# Editing a minibinder against hydrogenase expression protein HupH

The starting design was a helical, 63-residue minibinder modelled against the hydrogenase expression protein HupH from Bacillota.

Target: MKGGSWMRILFIRPIITERPDFLEEEILKQFAAPDTIIKAKHLEWGVDSIESEYDLVFSAPFVVKLAEEAEKEGYDGIVSYCFVNPGVDAAREAVSIPILGSGEAAVNLALNLGRRIGIITILPNLLPLIRKQNQTYINMGRIMAIDSVNIPVLGLTDNDRLIDILFEKASQMIYKDEVDVIVLGCTGFGGIAKGLSQKLIMNNLNVPVIDPAGASVKVMEAIIGCNVRHSKKTFMPPIDKIRKLPI

Starting design: SVLRELLEEFKNAEPEDRDEILKEFAEEAEEFEESDPSDDEYEDFKEILREMGYAAAREDLFV

Modelled complex:
Amino acid sequence: MKGGSWMRILFIRPIITERPDFLEEEILKQFAAPDTIIKAKHLEWGVDSIESEYDLVFSAPFVVKLAEEAEKEGYDGIVSYCFVNPGVDAAREAVSIPILGSGEAAVNLALNLGRRIGIITILPNLLPLIRKQNQTYINMGRIMAIDSVNIPVLGLTDNDRLIDILFEKASQMIYKDEVDVIVLGCTGFGGIAKGLSQKLIMNNLNVPVIDPAGASVKVMEAIIGCNVRHSKKTFMPPIDKIRKLPI
Amino acid sequence: SVLRELLEEFKNAEPEDRDEILKEFAEEAEEFEESDPSDDEYEDFKEILREMGYAAAREDLFV
């Protein structure tokens, strides 16, 4: 038996922010196995929120750079911690250790739990981006609904109000689109998945509710634990050349 | 506790005041950790950190 099953996972927060990394680490540790070491790091350069393809373009290079640094520091896996997966495919080309995006982690987990996925995100601005990233699953009939909520600022700090708003949207998807698994499509919905699930159960709408935070931790642990790497047939290391990059 | 008071203050604050509250919270959290808390105090501390983390993550959605 191994002397331990510890692994070190870096969660890249793909934004510039004043919010301390240790707060995110404490949230993520809840889902981690006892021997998993969770670290989080935000970006030094980039955007303060990702709401568009434009934001992804300016976030992705810095995610890739931090992933390269993390591999050299001995991390076992890296999560691009955002529902729209900034820099994931490029980072997979650049490093040898596992790379995962939080959005793809949540969707992949949901694919094992139901047939008709509904995704609820925070802003209507994100809908085209999330649809584009998930077009294959939409075309296959595996994602049946992608929608947003419209939450006033005060509603975001009131968990009961947030749960009520999400419940209404989830209920519409379950009834109208026959959704049988709900994915919370934003880390801003953290800490409410259990409460939302309980409210759905109480109303005879019992479907799984997927939190991308927990999905990210557990899916990454599984990839590392299976001792597998991304296929170099798809994620080919970039050919050496002169690149004049400002980073 | 001071940390719980700061958490509630953060939740009720105007957006422009939240960064200062987070800074104060981080300072108080560091001081708490350095104070060699009991096991029970430490478990409560971790719960407060999680609650602040969730509240703070939601703030980014409205900047």

The binder's second helix lay against target E18, R19 and F22. Its third helix covered target L23, E26, I27 and Q30, then reached the loops around target I122 and G188. All structures and outcomes here came from computational prediction rather than measurement, and real binding may differ.

## Round 1: K46→Q + L49→Q + R50→E + Y54→S

In the binder's third helix, K46 grazed target E26, L49 rested on target L23 and E26, and R50 met target E26 and Q30. Binder Y54 covered target I27, G190 and G191 and hydrogen-bonded to Q30.

Replacing all four was expected to reduce affinity sharply, so the starting design remained the current lead. No reliable pose emerged. Lost hydrophobic surface and a negative charge beside target E26 were plausible causes, though they could not be separated.

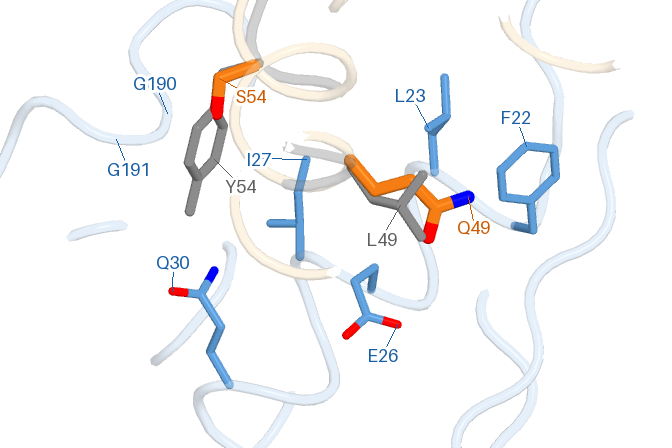
Binder L49→Q and Y54→S are laid onto the earlier pose near target L23, E26 and I27, with old side chains gray, new ones orange and target residues blue. Each close-up shows one of several predicted models, with close polar atoms joined by dashes; only those that persist from model to model count as bonds in the text.

## Round 2: A57→I

Binder A57, in the third helix, only brushed target R19. With isoleucine, expected affinity was essentially unchanged, and the edit was not kept. The larger side chain reached target E24 and G188, while binder R58 lost its packing against target L156, so gain and loss may have cancelled.

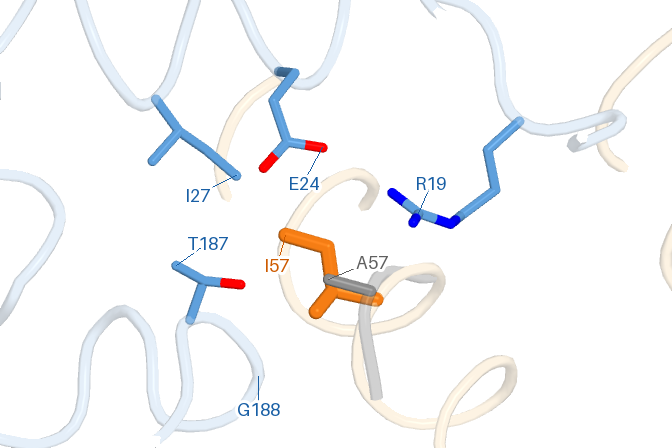
Binder A57→I is shown with target R19, E24 and G188.

## Round 3: L49→M

Binder L49 lay against L23 and E26 on a target helix. Methionine was expected to reduce affinity and was dropped. The variant could not be placed with confidence, leaving no contacts to explain the result. A longer, more flexible side chain may have fitted poorly between the helices.

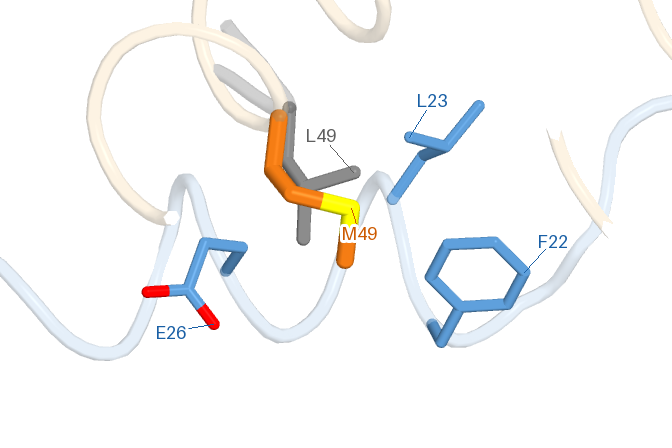
Binder L49→M is shown beside target F22, L23 and E26.

## Round 4: L49→A

The same binder leucine, on target L23 and E26, was shortened to alanine. Predicted affinity held about level, and the current lead stood.

Binder A49 touched only target E26. Elsewhere, binder F25 picked up target F22 and L23, and binder F45 also met target F22, while binder A26 and R58 lost their packing on target F22 and L156, respectively. The binder's aromatic rings may have compensated for the missing leucine.

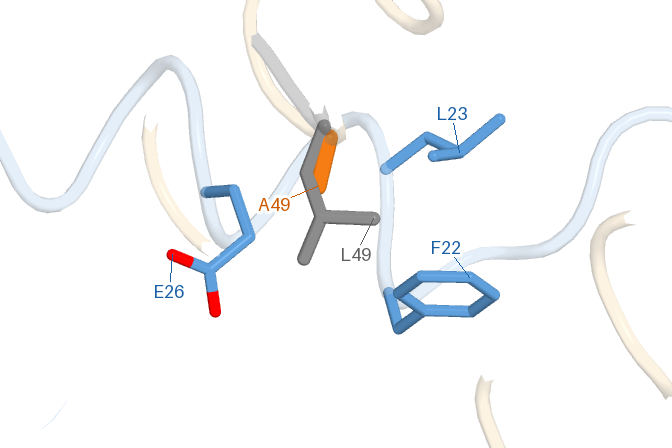
Binder L49→A is shown with target F22, L23 and E26.

## Round 5: G53→M

Binder G53, in the third helix, lightly touched target L23 and I27. Adding a methionine side chain was expected to reduce affinity greatly, and the edit was discarded. There was no dependable pose. Glycine probably let the two helices approach closely, leaving little room for a long side chain.

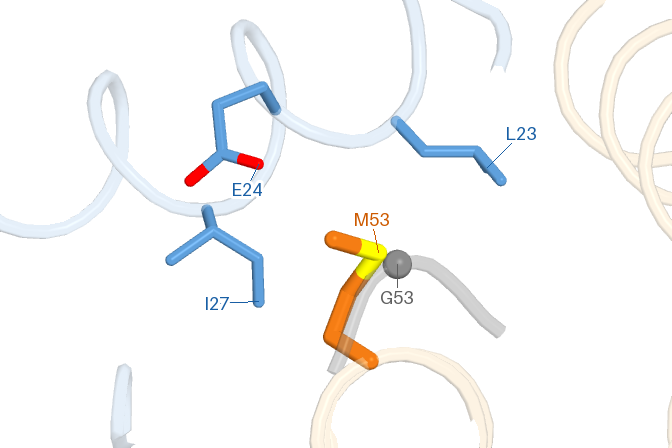
Binder G53→M is shown near target L23, E24 and I27.

## Round 6: L22→A

In the second helix, binder L22 leaned on target R19. Trimming it to alanine was expected to reduce affinity, so leucine stayed. The variant's placement was uncertain. Leucine can shelter the nonpolar stem of an arginine, and alanine was probably too short to do so.

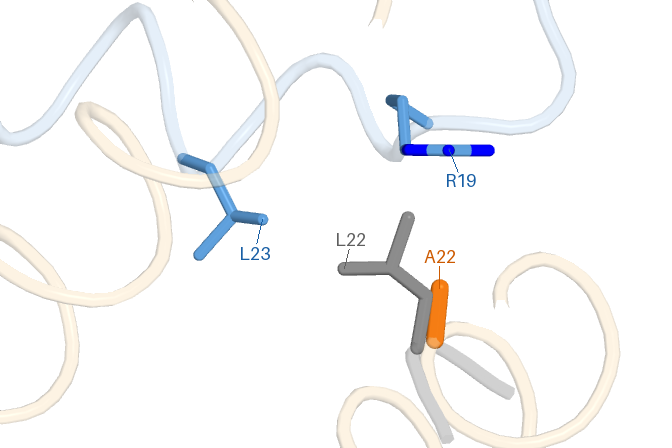
Binder L22→A is shown with target R19 and L23.

## Round 7: D19→N

Binder D19, also in the second helix, sat against target E18, one acid beside another. Asparagine made no appreciable difference to expected affinity and was not adopted. It still touched target E18, while binder R58 lost a hydrogen bond to the backbone of target G188. Simply removing the negative charge seemed to offer little.

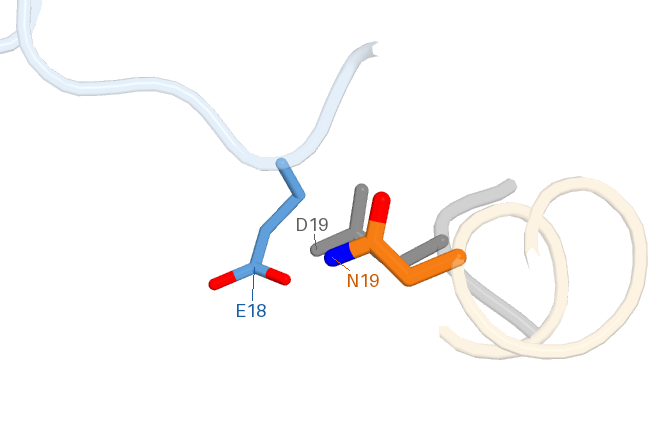
Binder D19→N is shown next to target E18.

## Round 8: R18→S + R50→N + L61→M + F62→V

Binder R18 skimmed target T157, and binder R50 lay on target E26 and Q30. Near the binder's C-terminus, L61 contacted target I122, L156 and C186, and F62 contacted target V153.

Together the edits were expected to reduce affinity, and none was kept. Without a trustworthy pose the cause was unclear, although shortening the arginine near target E26 or reshaping the hydrophobic end could each have contributed.

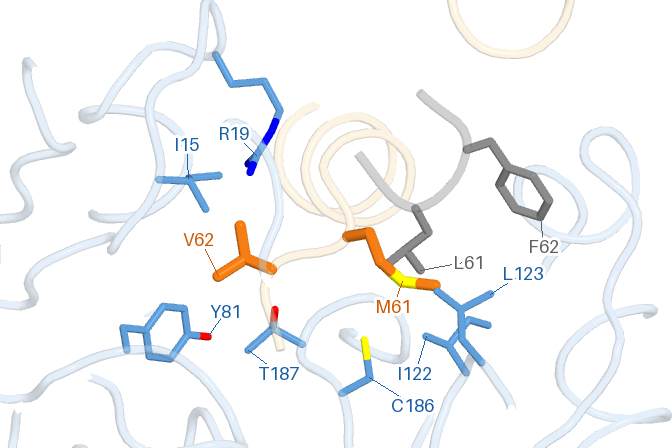
Binder F62→V and L61→M are laid onto the earlier pose near target I122, L123 and C186.

## Round 9: D19→K + A26→T + L49→I + Y54→I

In the second helix, binder D19 touched target E18 and binder A26 touched target F22. In the third, binder L49 met target L23 and E26, while binder Y54 spanned target I27, Q30, G190 and G191.

This combination was expected to enhance affinity, and it became the current lead.

The pose shifted. Binder K19 formed a salt bridge with target E18, binder T26 contacted target P20 and F22, and binder I49 reached target F22 as well as L23 and E26. Binder I54 kept only target G190, giving up the hydrogen bond to Q30, while binder R50 gained target I27. Charge pairing and closer packing around target F22 were likely contributors, but no single edit could be credited.

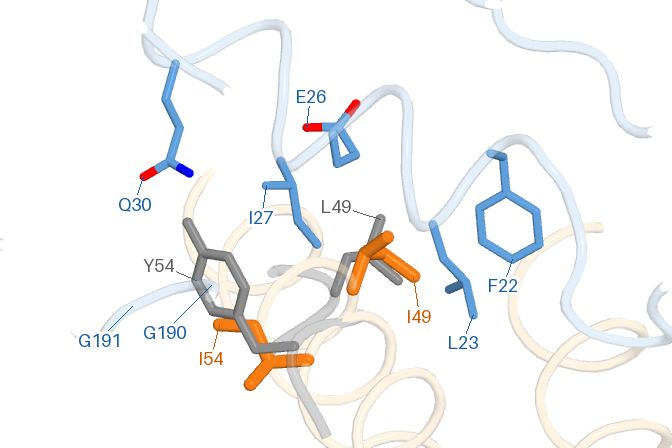
Binder Y54→I and L49→I are shown with target F22, L23, E26, I27 and G190.

## Round 10: K19→N + G53→F + A56→Y + R58→A

In the current lead, binder K19 paired with target E18, binder G53 grazed target L23 and I27, and binder A56 rested on target R19. Binder R58 lay against target L156 and hydrogen-bonded to target N159 and the backbone of L156 and G190.

The set was expected to reduce affinity severely and was rejected. No convincing pose was found. Aromatic rings may have crowded two tight sites, and the side chains behind the salt bridge and hydrogen bonds were gone.

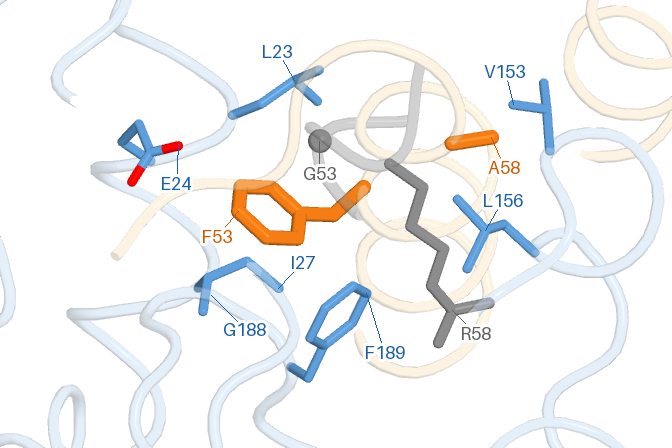
Binder R58→A and G53→F are shown among target L23, I27, L156 and G188.

## Round 11: F62→S

Binder F62 now sat against target I122 and I151. Serine there was expected to reduce affinity, so phenylalanine was retained. Binder S62 made no lasting target contact. Binder K11 also lost target T157 and binder L61 lost target L123, although binder I54 gained target I27. A small polar group apparently could not replace a ring on this hydrophobic patch.

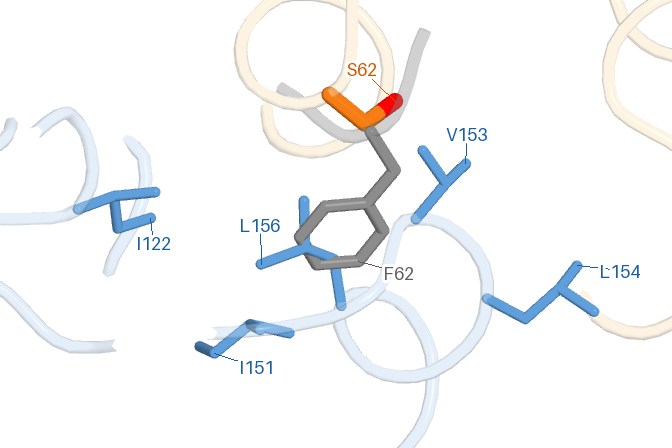
Binder F62→S is shown with target I122, I151 and L156.

## Round 12: K11→W + L22→R + R50→N + A55→W

Binder K11, in the first helix, touched target T157, and binder L22 lay on target R19 and P20. Binder R50 formed a salt bridge with target E26 and contacted I27 and Q30, while binder A55 just reached target L156.

These edits were expected to reduce affinity by a large margin, leaving the current lead in place. The pose was unresolved. Possible causes included repulsion between the new arginine and target R19, the lost salt bridge, and the bulk of two tryptophans.

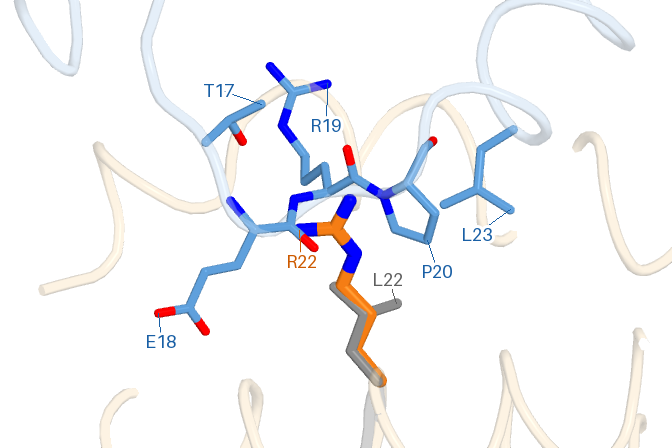
Binder L22→R is laid onto the earlier pose beside target E18, R19 and P20.

## Round 13: E24→R + A57→I + D60→E + L61→G

Binder E24 had no stable target contact. Binder A57 brushed target R19, with which binder D60 formed a salt bridge, and binder L61 nestled among target I122, L123, C186 and G188.

The four changes were expected to reduce affinity, and the variant was set aside.

In a shifted pose, binder I57 and E60 lay against target R19 without a salt bridge, binder G61 only grazed it, and binder R24 made no steady contact. Binder F62 gained target G188, but binder L22 left target R19 and P20, and binder R58 lost its bond to the backbone of target L156. Removing the leucine from the target loops may have loosened the fit, though that edit was not isolated.

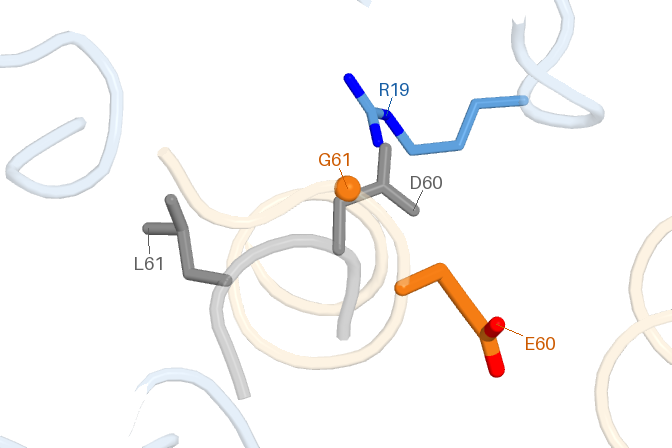
Binder L61→G and D60→E are shown near target R19, with the old binder laid onto the new pose.

## Round 14: D60→E

Binder D60, late in the third helix, lay against target R19 in a salt bridge. On its own, the change to glutamate was expected to enhance affinity, and it was carried into the current lead.

Binder E60 kept the salt bridge and added a hydrogen bond to target T17, although binder L22 lost contact with target R19. The extra methylene probably let the acid reach both partners. In round 13, the accompanying edits had apparently masked this benefit.

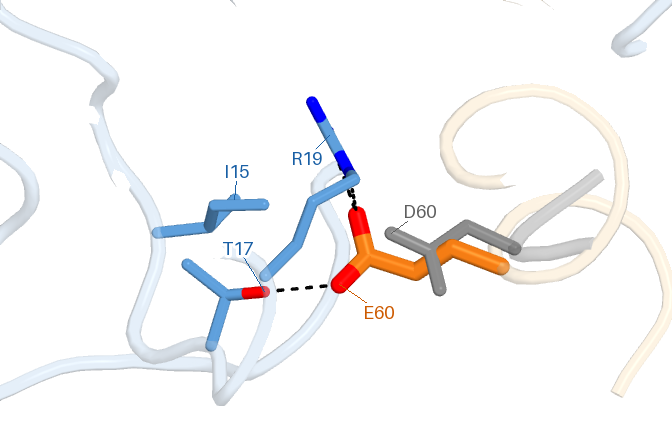
Binder D60→E is shown with target I15, T17 and R19.

## Round 15: L61→Y

In the current lead, binder L61 rested on target L123. Tyrosine was expected to reduce affinity and was not kept. It touched target I122, L123, C186 and G188, so the broader contact did not explain the outcome. A rigid ring with a polar hydroxyl may have suited this largely nonpolar site less well than leucine.

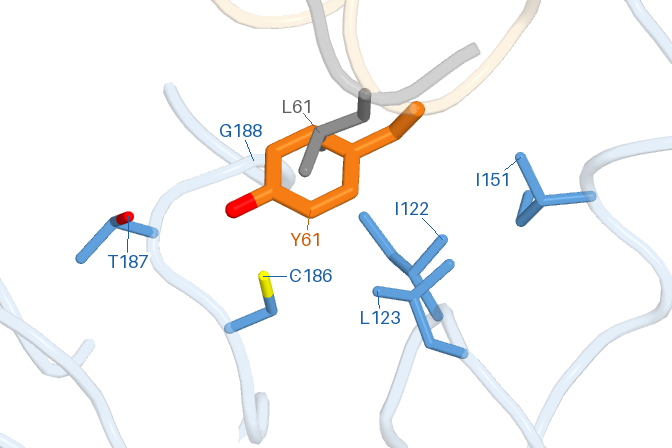
Binder L61→Y is shown among target I122, L123, C186 and G188.

## The final design

The best design came from round 14 and carried D19→K + A26→T + L49→I + Y54→I + D60→E. Together these edits were expected to enhance affinity greatly over the start, with moderate confidence in the predicted interface.

Final design: SVLRELLEEFKNAEPEDRKEILKEFTEEAEEFEESDPSDDEYEDFKEIIREMGIAAAREELFV

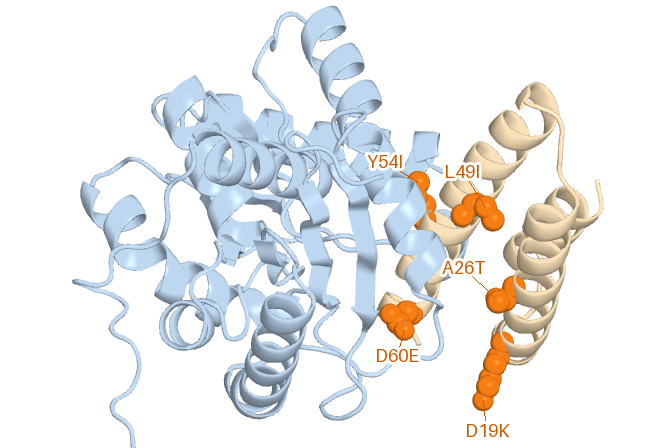
The whole final complex is shown with the target pale blue, the binder pale orange and side chains that differ from the start as orange spheres.

## What HupH wants from a binder

The predictions favored complementary charges: binder K19 at target E18, binder R50 at target E26, and binder E60 at target R19. Of these, only the glutamate was tested alone. Binder R58 supplied hydrogen bonds to target N159 and the backbone of L156, G188 and G190.

They also favored hydrophobic packing in two areas. Binder L22, T26, A29, I49 and M52 covered target P20, F22 and L23, while binder L61 and F62 covered target I122, L123, I151 and L156. Binder position 49 tolerated alanine, and isoleucine at 49 and 54 was favored only as part of a combination.

The predictions argued against trimming binder L22 to alanine, replacing F62 with serine, adding bulk at G53, or placing methionine at 49 or tyrosine at 61. Side chains that matched the local space and charge appeared to matter more than those that simply touched more of the target.